# Nanobody edits against a PLAT domain-containing protein

The nanobody covered a patch of β-strands and an adjoining loop on its target, a PLAT domain-containing protein from Alphaproteobacteria. All structures were predicted, and each effect on binding was judged from the modelled interface rather than measured.

Target sequence, possibly a single domain: MPKLTSARITFQTGDDDKRKESSLDIAVRDKSDQLVARAVDSYGLFDNNTVNGPFDLEILDPVDISRVKMGGSLVLSWTPWAGGIGNTDEWHFSLALDLAFADGEHVAIQEDGLRLTAGQPTLTFGL

Starting nanobody, numbered sequentially rather than by an antibody scheme: QVQLQESGGGLVQAGGSLRLSCAASGNSDDFLVMGWYRQAPGKEREFVAAILLSGITFYADSVKGRFTISRDNAKNTVYLQMNSLKPEDTAVYYCASINSGYWGQGTQVTVSS

Here is the predicted structure of the unmutated complex.
Amino acid sequence: MPKLTSARITFQTGDDDKRKESSLDIAVRDKSDQLVARAVDSYGLFDNNTVNGPFDLEILDPVDISRVKMGGSLVLSWTPWAGGIGNTDEWHFSLALDLAFADGEHVAIQEDGLRLTAGQPTLTFGL
Amino acid sequence: QVQLQESGGGLVQAGGSLRLSCAASGNSDDFLVMGWYRQAPGKEREFVAAILLSGITFYADSVKGRFTISRDNAKNTVYLQMNSLKPEDTAVYYCASINSGYWGQGTQVTVSS
């Protein structure tokens, strides 16, 4: 079975930016909830109305497509900036994840209208 | 290196349409995320639309439903179909390789009221 060769994510920021002080934890898991690919980085500022990426995830387990398709997940978490009065940091965005396999197959998702907040710091999506 | 050549700009009445083209040449790794930005006089350059090599698209809220970005990978060309144009769409439109930071020279779009 052809193996995972790359995992890339691209973000479009809407009307509420991602501050340079916040960090992202981007994990791809297979259908048995095993970690397949991951990136943890601040990536700096994603200003309002910008597109940032694609960012590469480190491939930790180059699984075949059957391990991910229809049962795998993308888990996106952030550690928001905790400073300032009112300290309700939010990031409004859309994302595209693309997993490429050695035979030229892809598993891809696009999710629009997303929010990460201090109160909801993790989003999970089915692949 | 990377070269981006825009075309298709011009003068159009409000409610009208234009189609911009961007011919790209260079290393394929420089074209993973292609897109359009625009800059009106006295304003900052702003994002309009982006398209990934896979065909996935992103749009600024101000153009959703009116503009469509597309690409022809065989011709290495990116298009922006602009419908229902408004005077506030008047700007120089720049083709960009977003992932590598290269820009075209821009094409003027003027929408008269």
């Amino acid at each position: 079975m052809p193996k995972l060769t790359s995992a890339r994510i691209t973000f479009q920021t809407g009307d509420d930016d991602k501050r340079k002080e916040s960090s992202l934890d981007i994990a791809v898991r297979d259908k048995s909830d095993q970690l397949v690919a991951r990136a943890v980085d601040s990536y700096g500022l994603f200003d309002n109305n910008t597109v940032n990426g694609p960012f590469d995830l480190e491939i930790l387990d180059p699984v075949d497509i059957s391990r991910v398709k229809m049962g795998g997940s993308l888990v996106l978490s952030w550690t928001p900036w905790a400073g300032g009065i009112g300290n309700t940091d939010e990031w409004h965005f859309s994302l595209a994840l693309d997993l490429a396999f050695a035979d030229g197959e892809h598993v891809a998702i696009q999710e629009d209208g997303l929010r990460l907040t201090a109160g909801q710091p993790t989003l999970t999506f089915g692949l | 290196q990377v070269q981006l050549q825009e075309s298709g700009g011009g003068l159009v009445q409000a409610g009208g349409s234009l189609r911009l083209s961007c011919a790209a040449s260079g290393n394929s790794d420089d074209f993973l995320v292609m897109g359009w930005y625009r800059q009106a006089p006295g304003k900052e350059r702003e994002f309009v639309a982006a398209i990934l090599l896979s065909g996935i698209t992103f749009y600024a809220d101000s153009v959703k439903g009116r503009f469509t970005i597309s690409r022809d990978n065989a011709k290495n060309t990116v298009y922006l179909q602009m419908n229902s144009l408004k005077p506030e769409d008047t700007a120089v439109y720049y083709c960009a390789s977003i992932n590598s930071g290269y820009w075209g020279q821009g094409t003027q779009v003027t929408v008269s009221s």

In the binder's CDR2, F58, L52 and I56 lay across the strands, while T57 and Y59 made backbone hydrogen bonds to target Q110 and Q12, respectively. L32 and V33 of CDR1 rested against target P54, and framework F47 and CDR3 I98 met target V51.

## 1. F58L

With F58L, the design was far less likely to bind, by the model. Binder F58 had contacted target T10, Q12, S94, L95 and A96, whereas the leucine variant could not be placed reliably. A flat ring probably covered these strands better than a smaller, branched side chain.

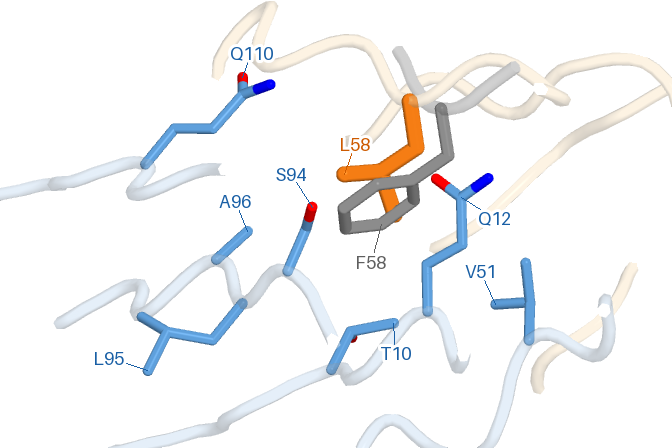
F58L near target T10, Q12 and A96, with the old side chain gray, the new one orange and target residues blue. Only one of the repeated predictions is pictured each time, with dashes for its possible hydrogen bonds; the description keeps to bonds found in a majority of the models.

## 2. F58H+N99S

The calculation strongly disfavored F58H+N99S. Binder N99 had only grazed target G53 and P54, and no dependable complex emerged. A smaller, more polar ring at 58 was a plausible cause, although the edits were not separated.

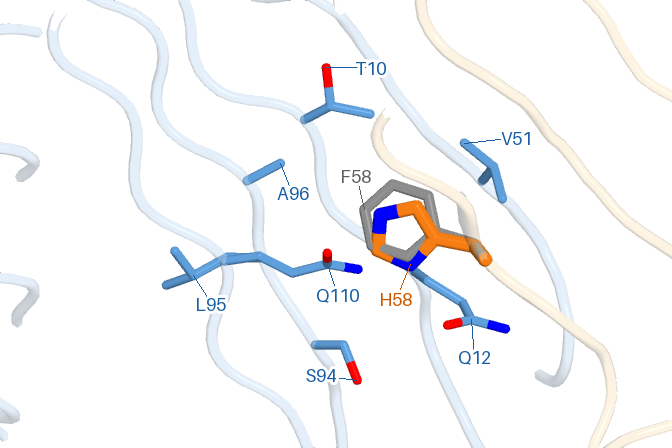
F58H laid onto the earlier pose, near target T10, Q12 and A96.

## 3. L52Y

Predicted affinity was much lower with L52Y. Binder L52 had rested on target T10, and the variant's placement was too uncertain to show why tyrosine fared poorly in this sequence.

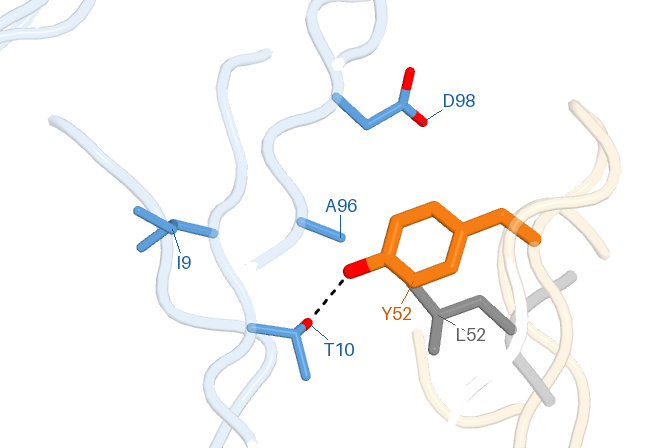
L52Y beside target T10, A96 and D98.

## 4. I56K

I56K was heavily disfavored by the calculation. Binder I56 had lain against target A96 and Q110, and the lysine design found no convincing arrangement. A long, charged side chain may have been costly beside the nonpolar alanine.

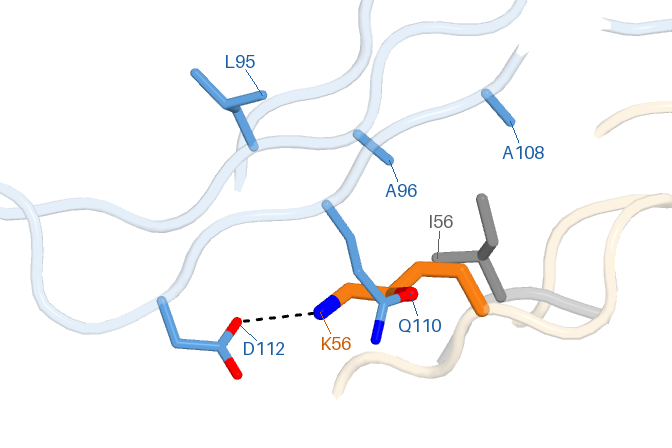
I56K with target A96, A108 and Q110.

## 5. Y59N+I98F

Y59N+I98F left predicted affinity about the same and was not carried forward. Binder N59 lacked the backbone hydrogen bond to target Q12, while F98 met target V51 as isoleucine had. That bond seemed dispensable, unless the edits offset each other.

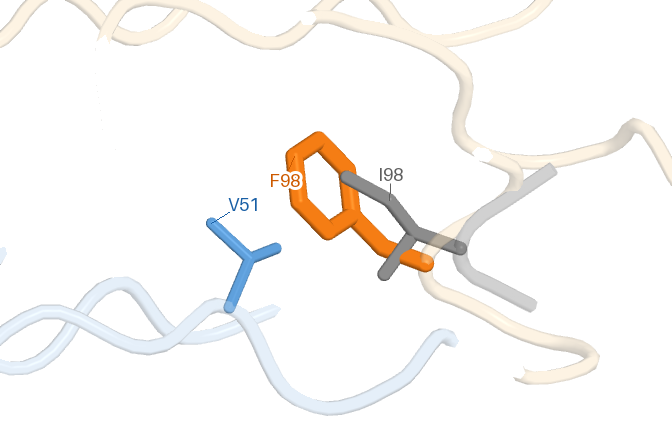
I98F next to target V51.

## 6. A50I

By the model, A50I made binding far less likely. Binder A50, in CDR2, had just reached target V51, and the isoleucine design had no trustworthy placement. There was probably little room for a larger side chain.

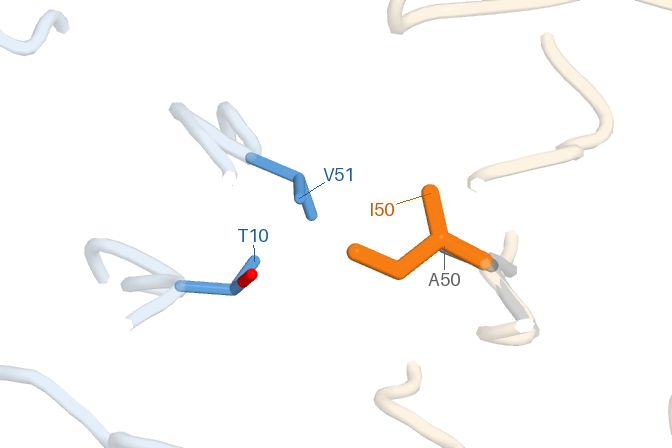
A50I overlaid on the earlier pose, with target T10 and V51.

## 7. T57I+F58S

T57I+F58S lowered predicted affinity sharply. The original residues had supplied the backbone bond to target Q110 and the ring over target T10, Q12 and A96, and the edited complex was unresolved. Losing the ring fitted designs 1 and 2, but T57I could also have contributed.

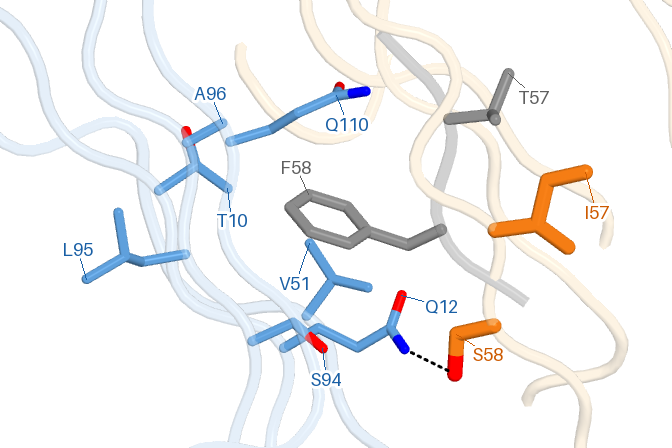
T57I+F58S near target T10, Q12, A96 and Q110.

## 8. I56S+I98Y

The calculation was essentially indifferent to I56S+I98Y, so the starting sequence remained the best design so far. Binder S56 only brushed target A96 and Q110, Y98 kept the contact with target V51, and binder Y59 lost its bond to target Q12. Close nonpolar contact at 56 appeared unnecessary, at least alongside I98Y.

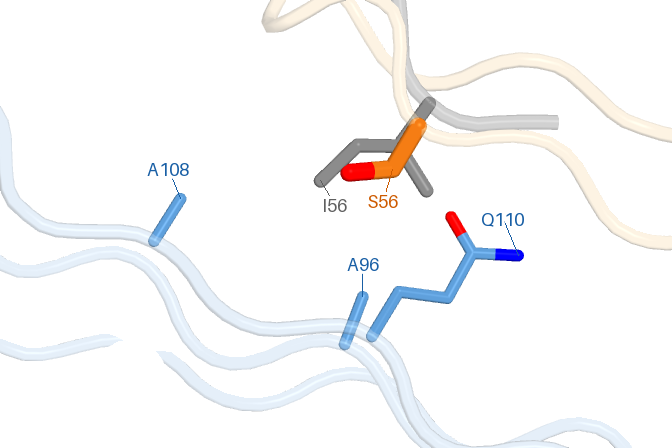
I56S beside target A96, A108 and Q110.

## 9. L32R+L52F

The L32R+L52F design was much less likely to bind, by the model. Binder L32 and L52 had touched target P54 and T10, respectively, and no reliable pose replaced theirs. Arginine might have been repelled by target R8, but the ring at 52 could equally have been responsible.

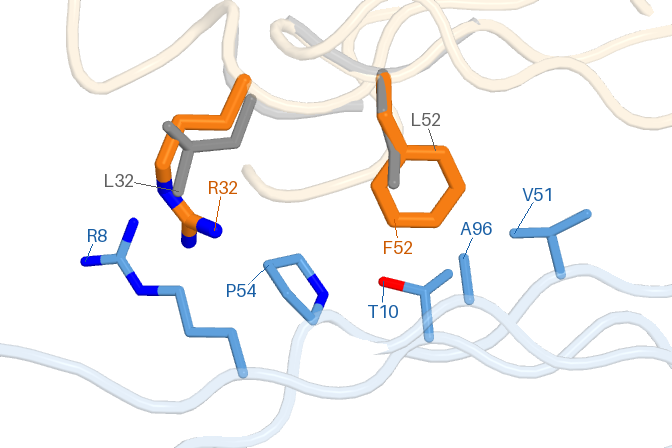
L32R+L52F laid onto the earlier pose, near target R8, T10 and P54.

## 10. I56V

Predicted affinity was roughly unchanged by I56V, which was not kept. Binder V56 still met target Q110 but no longer lay against A96, suggesting that the latter contact added little.

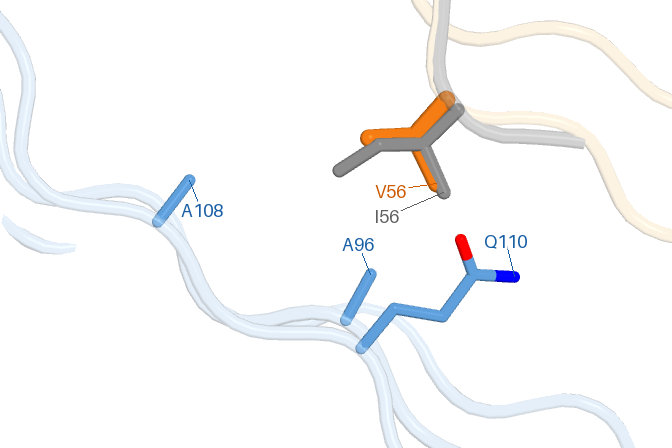
I56V with target A96, A108 and Q110.

## 11. A50W+T57S

A50W+T57S was strongly disfavored by the calculation. Binder A50 had sat just within reach of target V51 and T57 had bonded to target Q110, but the new contacts could not be established. Crowding by tryptophan would agree with design 6, although T57S was not tested alone.

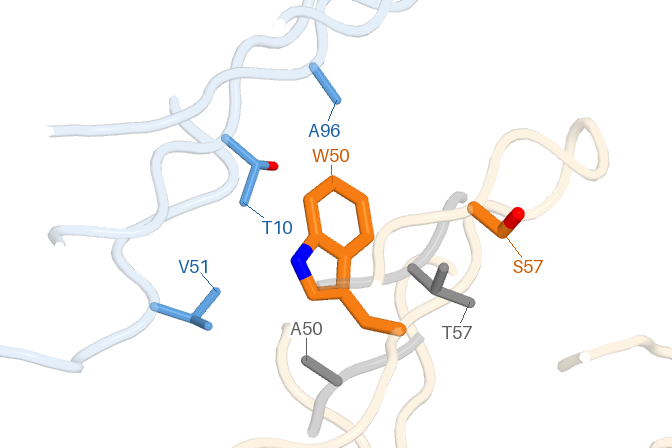
A50W+T57S near target T10, V51 and A96.

## 12. T57Y

T57Y gave far lower predicted affinity. Binder T57 had made a backbone hydrogen bond to target Q110, and the variant's position was uncertain. Tyrosine has the same backbone groups, so its bulk or conformational preference may have disturbed this stretch of CDR2.

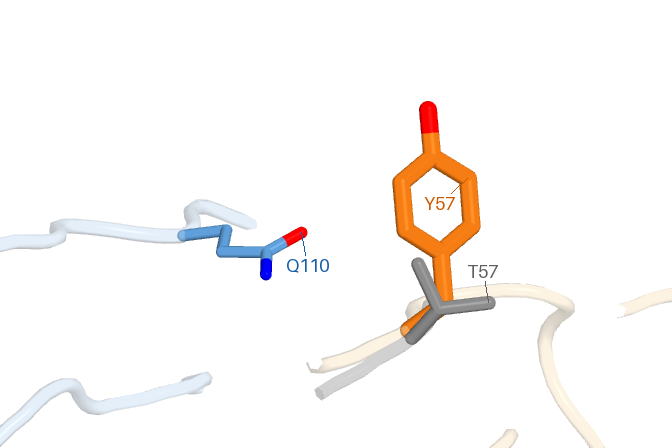
T57Y next to target Q110.

## 13. F31N

F31N gave higher predicted affinity and became the best design so far. Neither phenylalanine nor asparagine at this CDR1 position touched the target consistently, so the contacts did not explain the gain.

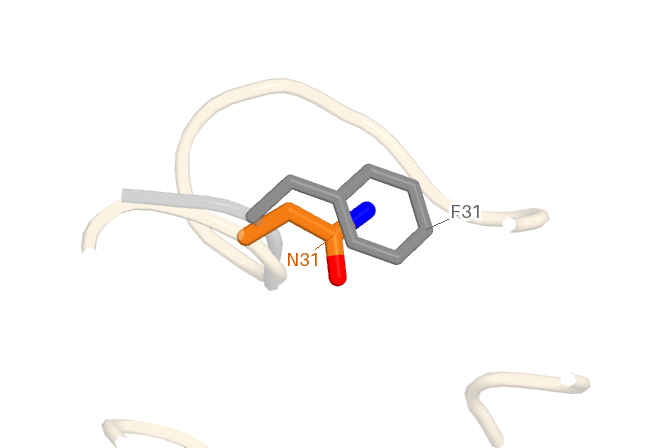
F31N, with no target residue near enough to draw.

## 14. L52Y+S54Y

Added to F31N, L52Y+S54Y was favored by the calculation, and both edits were carried forward. Where leucine had met target T10, binder Y52 lay against target R8, P54 and D98 and hydrogen-bonded to D98. Binder S54 had skimmed target D98, whereas Y54 rested on target H106. Elsewhere, binder L32 gained target R8 and binder N99 gained target P54, while binder F58 lost target S94 and L95.

Tyrosine offers both a broad ring and a hydroxyl, which plausibly suited this more polar patch. Because L52Y alone had been strongly disfavored in design 3, its effect apparently depended on S54Y, F31N or both.

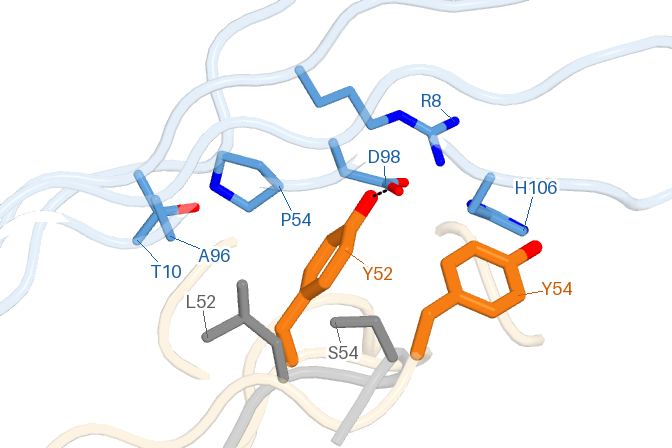
L52Y+S54Y with target R8, P54, D98 and H106.

## 15. L32F

Against the best design so far, L32F was far less likely to bind, by the model. Binder L32 had contacted target R8 and P54, and the phenylalanine design did not settle into a credible complex. The rigid ring may have been too large there.

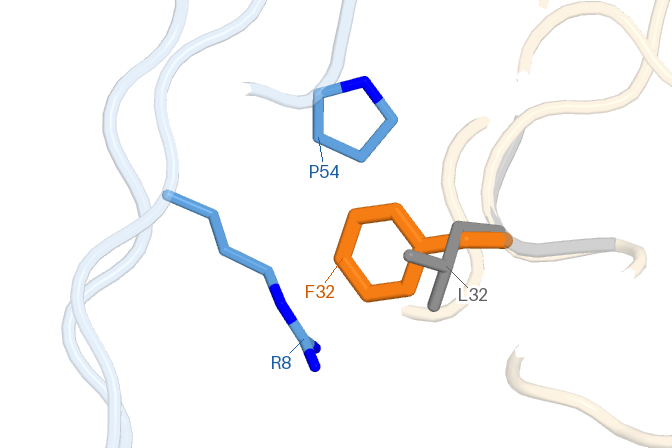
L32F overlaid on the earlier pose, beside target R8 and P54.

## 16. Y52I

With Y52I, predicted affinity fell steeply. The edit removed the ring that had met target R8, P54 and D98, along with a hydroxyl able to bond to D98, and left the pose in doubt. Tyrosine thus seemed important in this background, although its share of the gain in design 14 remained unknown.

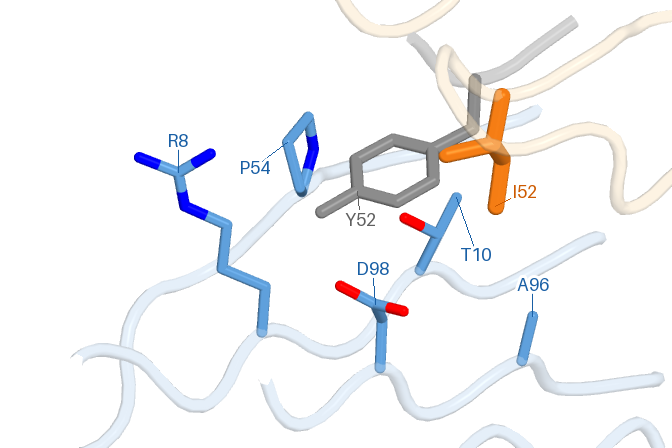
Y52I near target R8, P54 and D98.

## 17. F58Y

The calculation disfavored F58Y by a wide margin. Binder F58 had covered target T10, Q12 and A96, and the tyrosine design yielded no reliable contacts. Since the ring was retained, the added hydroxyl probably lacked space or a hydrogen-bond partner.

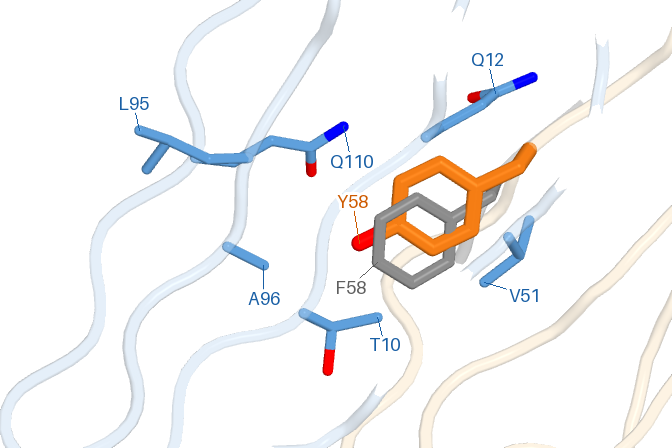
F58Y beside target T10, Q12 and A96.

## 18. V33T

V33T made the design more likely to bind, by the model, and was kept. Binder V33 had rested on target P54, whereas T33 lightly touched target V51, G53 and P54. Binder Y52 also gained a hydrogen bond to target R8. Threonine resembles valine in shape but is polar, and may have allowed a small adjustment that helped Y52.

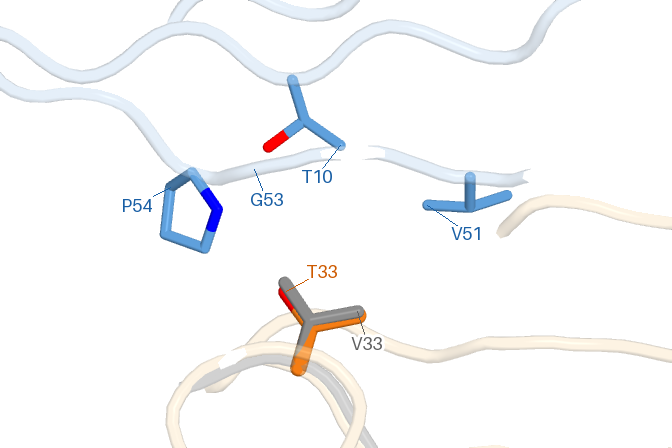
V33T with target V51, G53 and P54.

## Final design and what the predictions favored

The overall best design carried F31N+V33T+L52Y+S54Y. Its predicted affinity was far higher than that of the start, and its interface was modelled with moderate confidence.

Final sequence: QVQLQESGGGLVQAGGSLRLSCAASGNSDDNLTMGWYRQAPGKEREFVAAIYLYGITFYADSVKGRFTISRDNAKNTVYLQMNSLKPEDTAVYYCASINSGYWGQGTQVTVSS

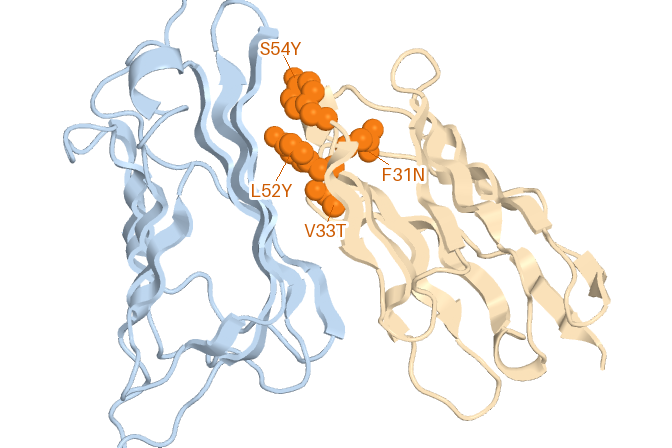
The final complex, with the target pale blue, the binder pale orange and side chains differing from the start as orange spheres.

The predictions favored an interface carried by CDR2. Binder position 58 called for phenylalanine over target T10, Q12, V51 and A96. Tyrosines at 52 and 54 were favored as a pair in the presence of N31, the first hydrogen-bonding to target R8 and D98 and the second lying against target H106. Near target P54, the model preferred leucine at binder position 32 and threonine at 33, and beside target Q110 it preferred threonine at 57. Binder position 56 tolerated valine and, in a paired edit, serine, while 98 accepted aromatic rings against target V51 in paired edits.

The binder changes to avoid, by these predictions, were replacing F58 even with tyrosine, enlarging A50, and introducing lysine at 56, tyrosine at 57 or phenylalanine at 32. Position 52 had to be judged in context, since the model disfavored both adding tyrosine alone and exchanging it for isoleucine once N31 and Y54 were present.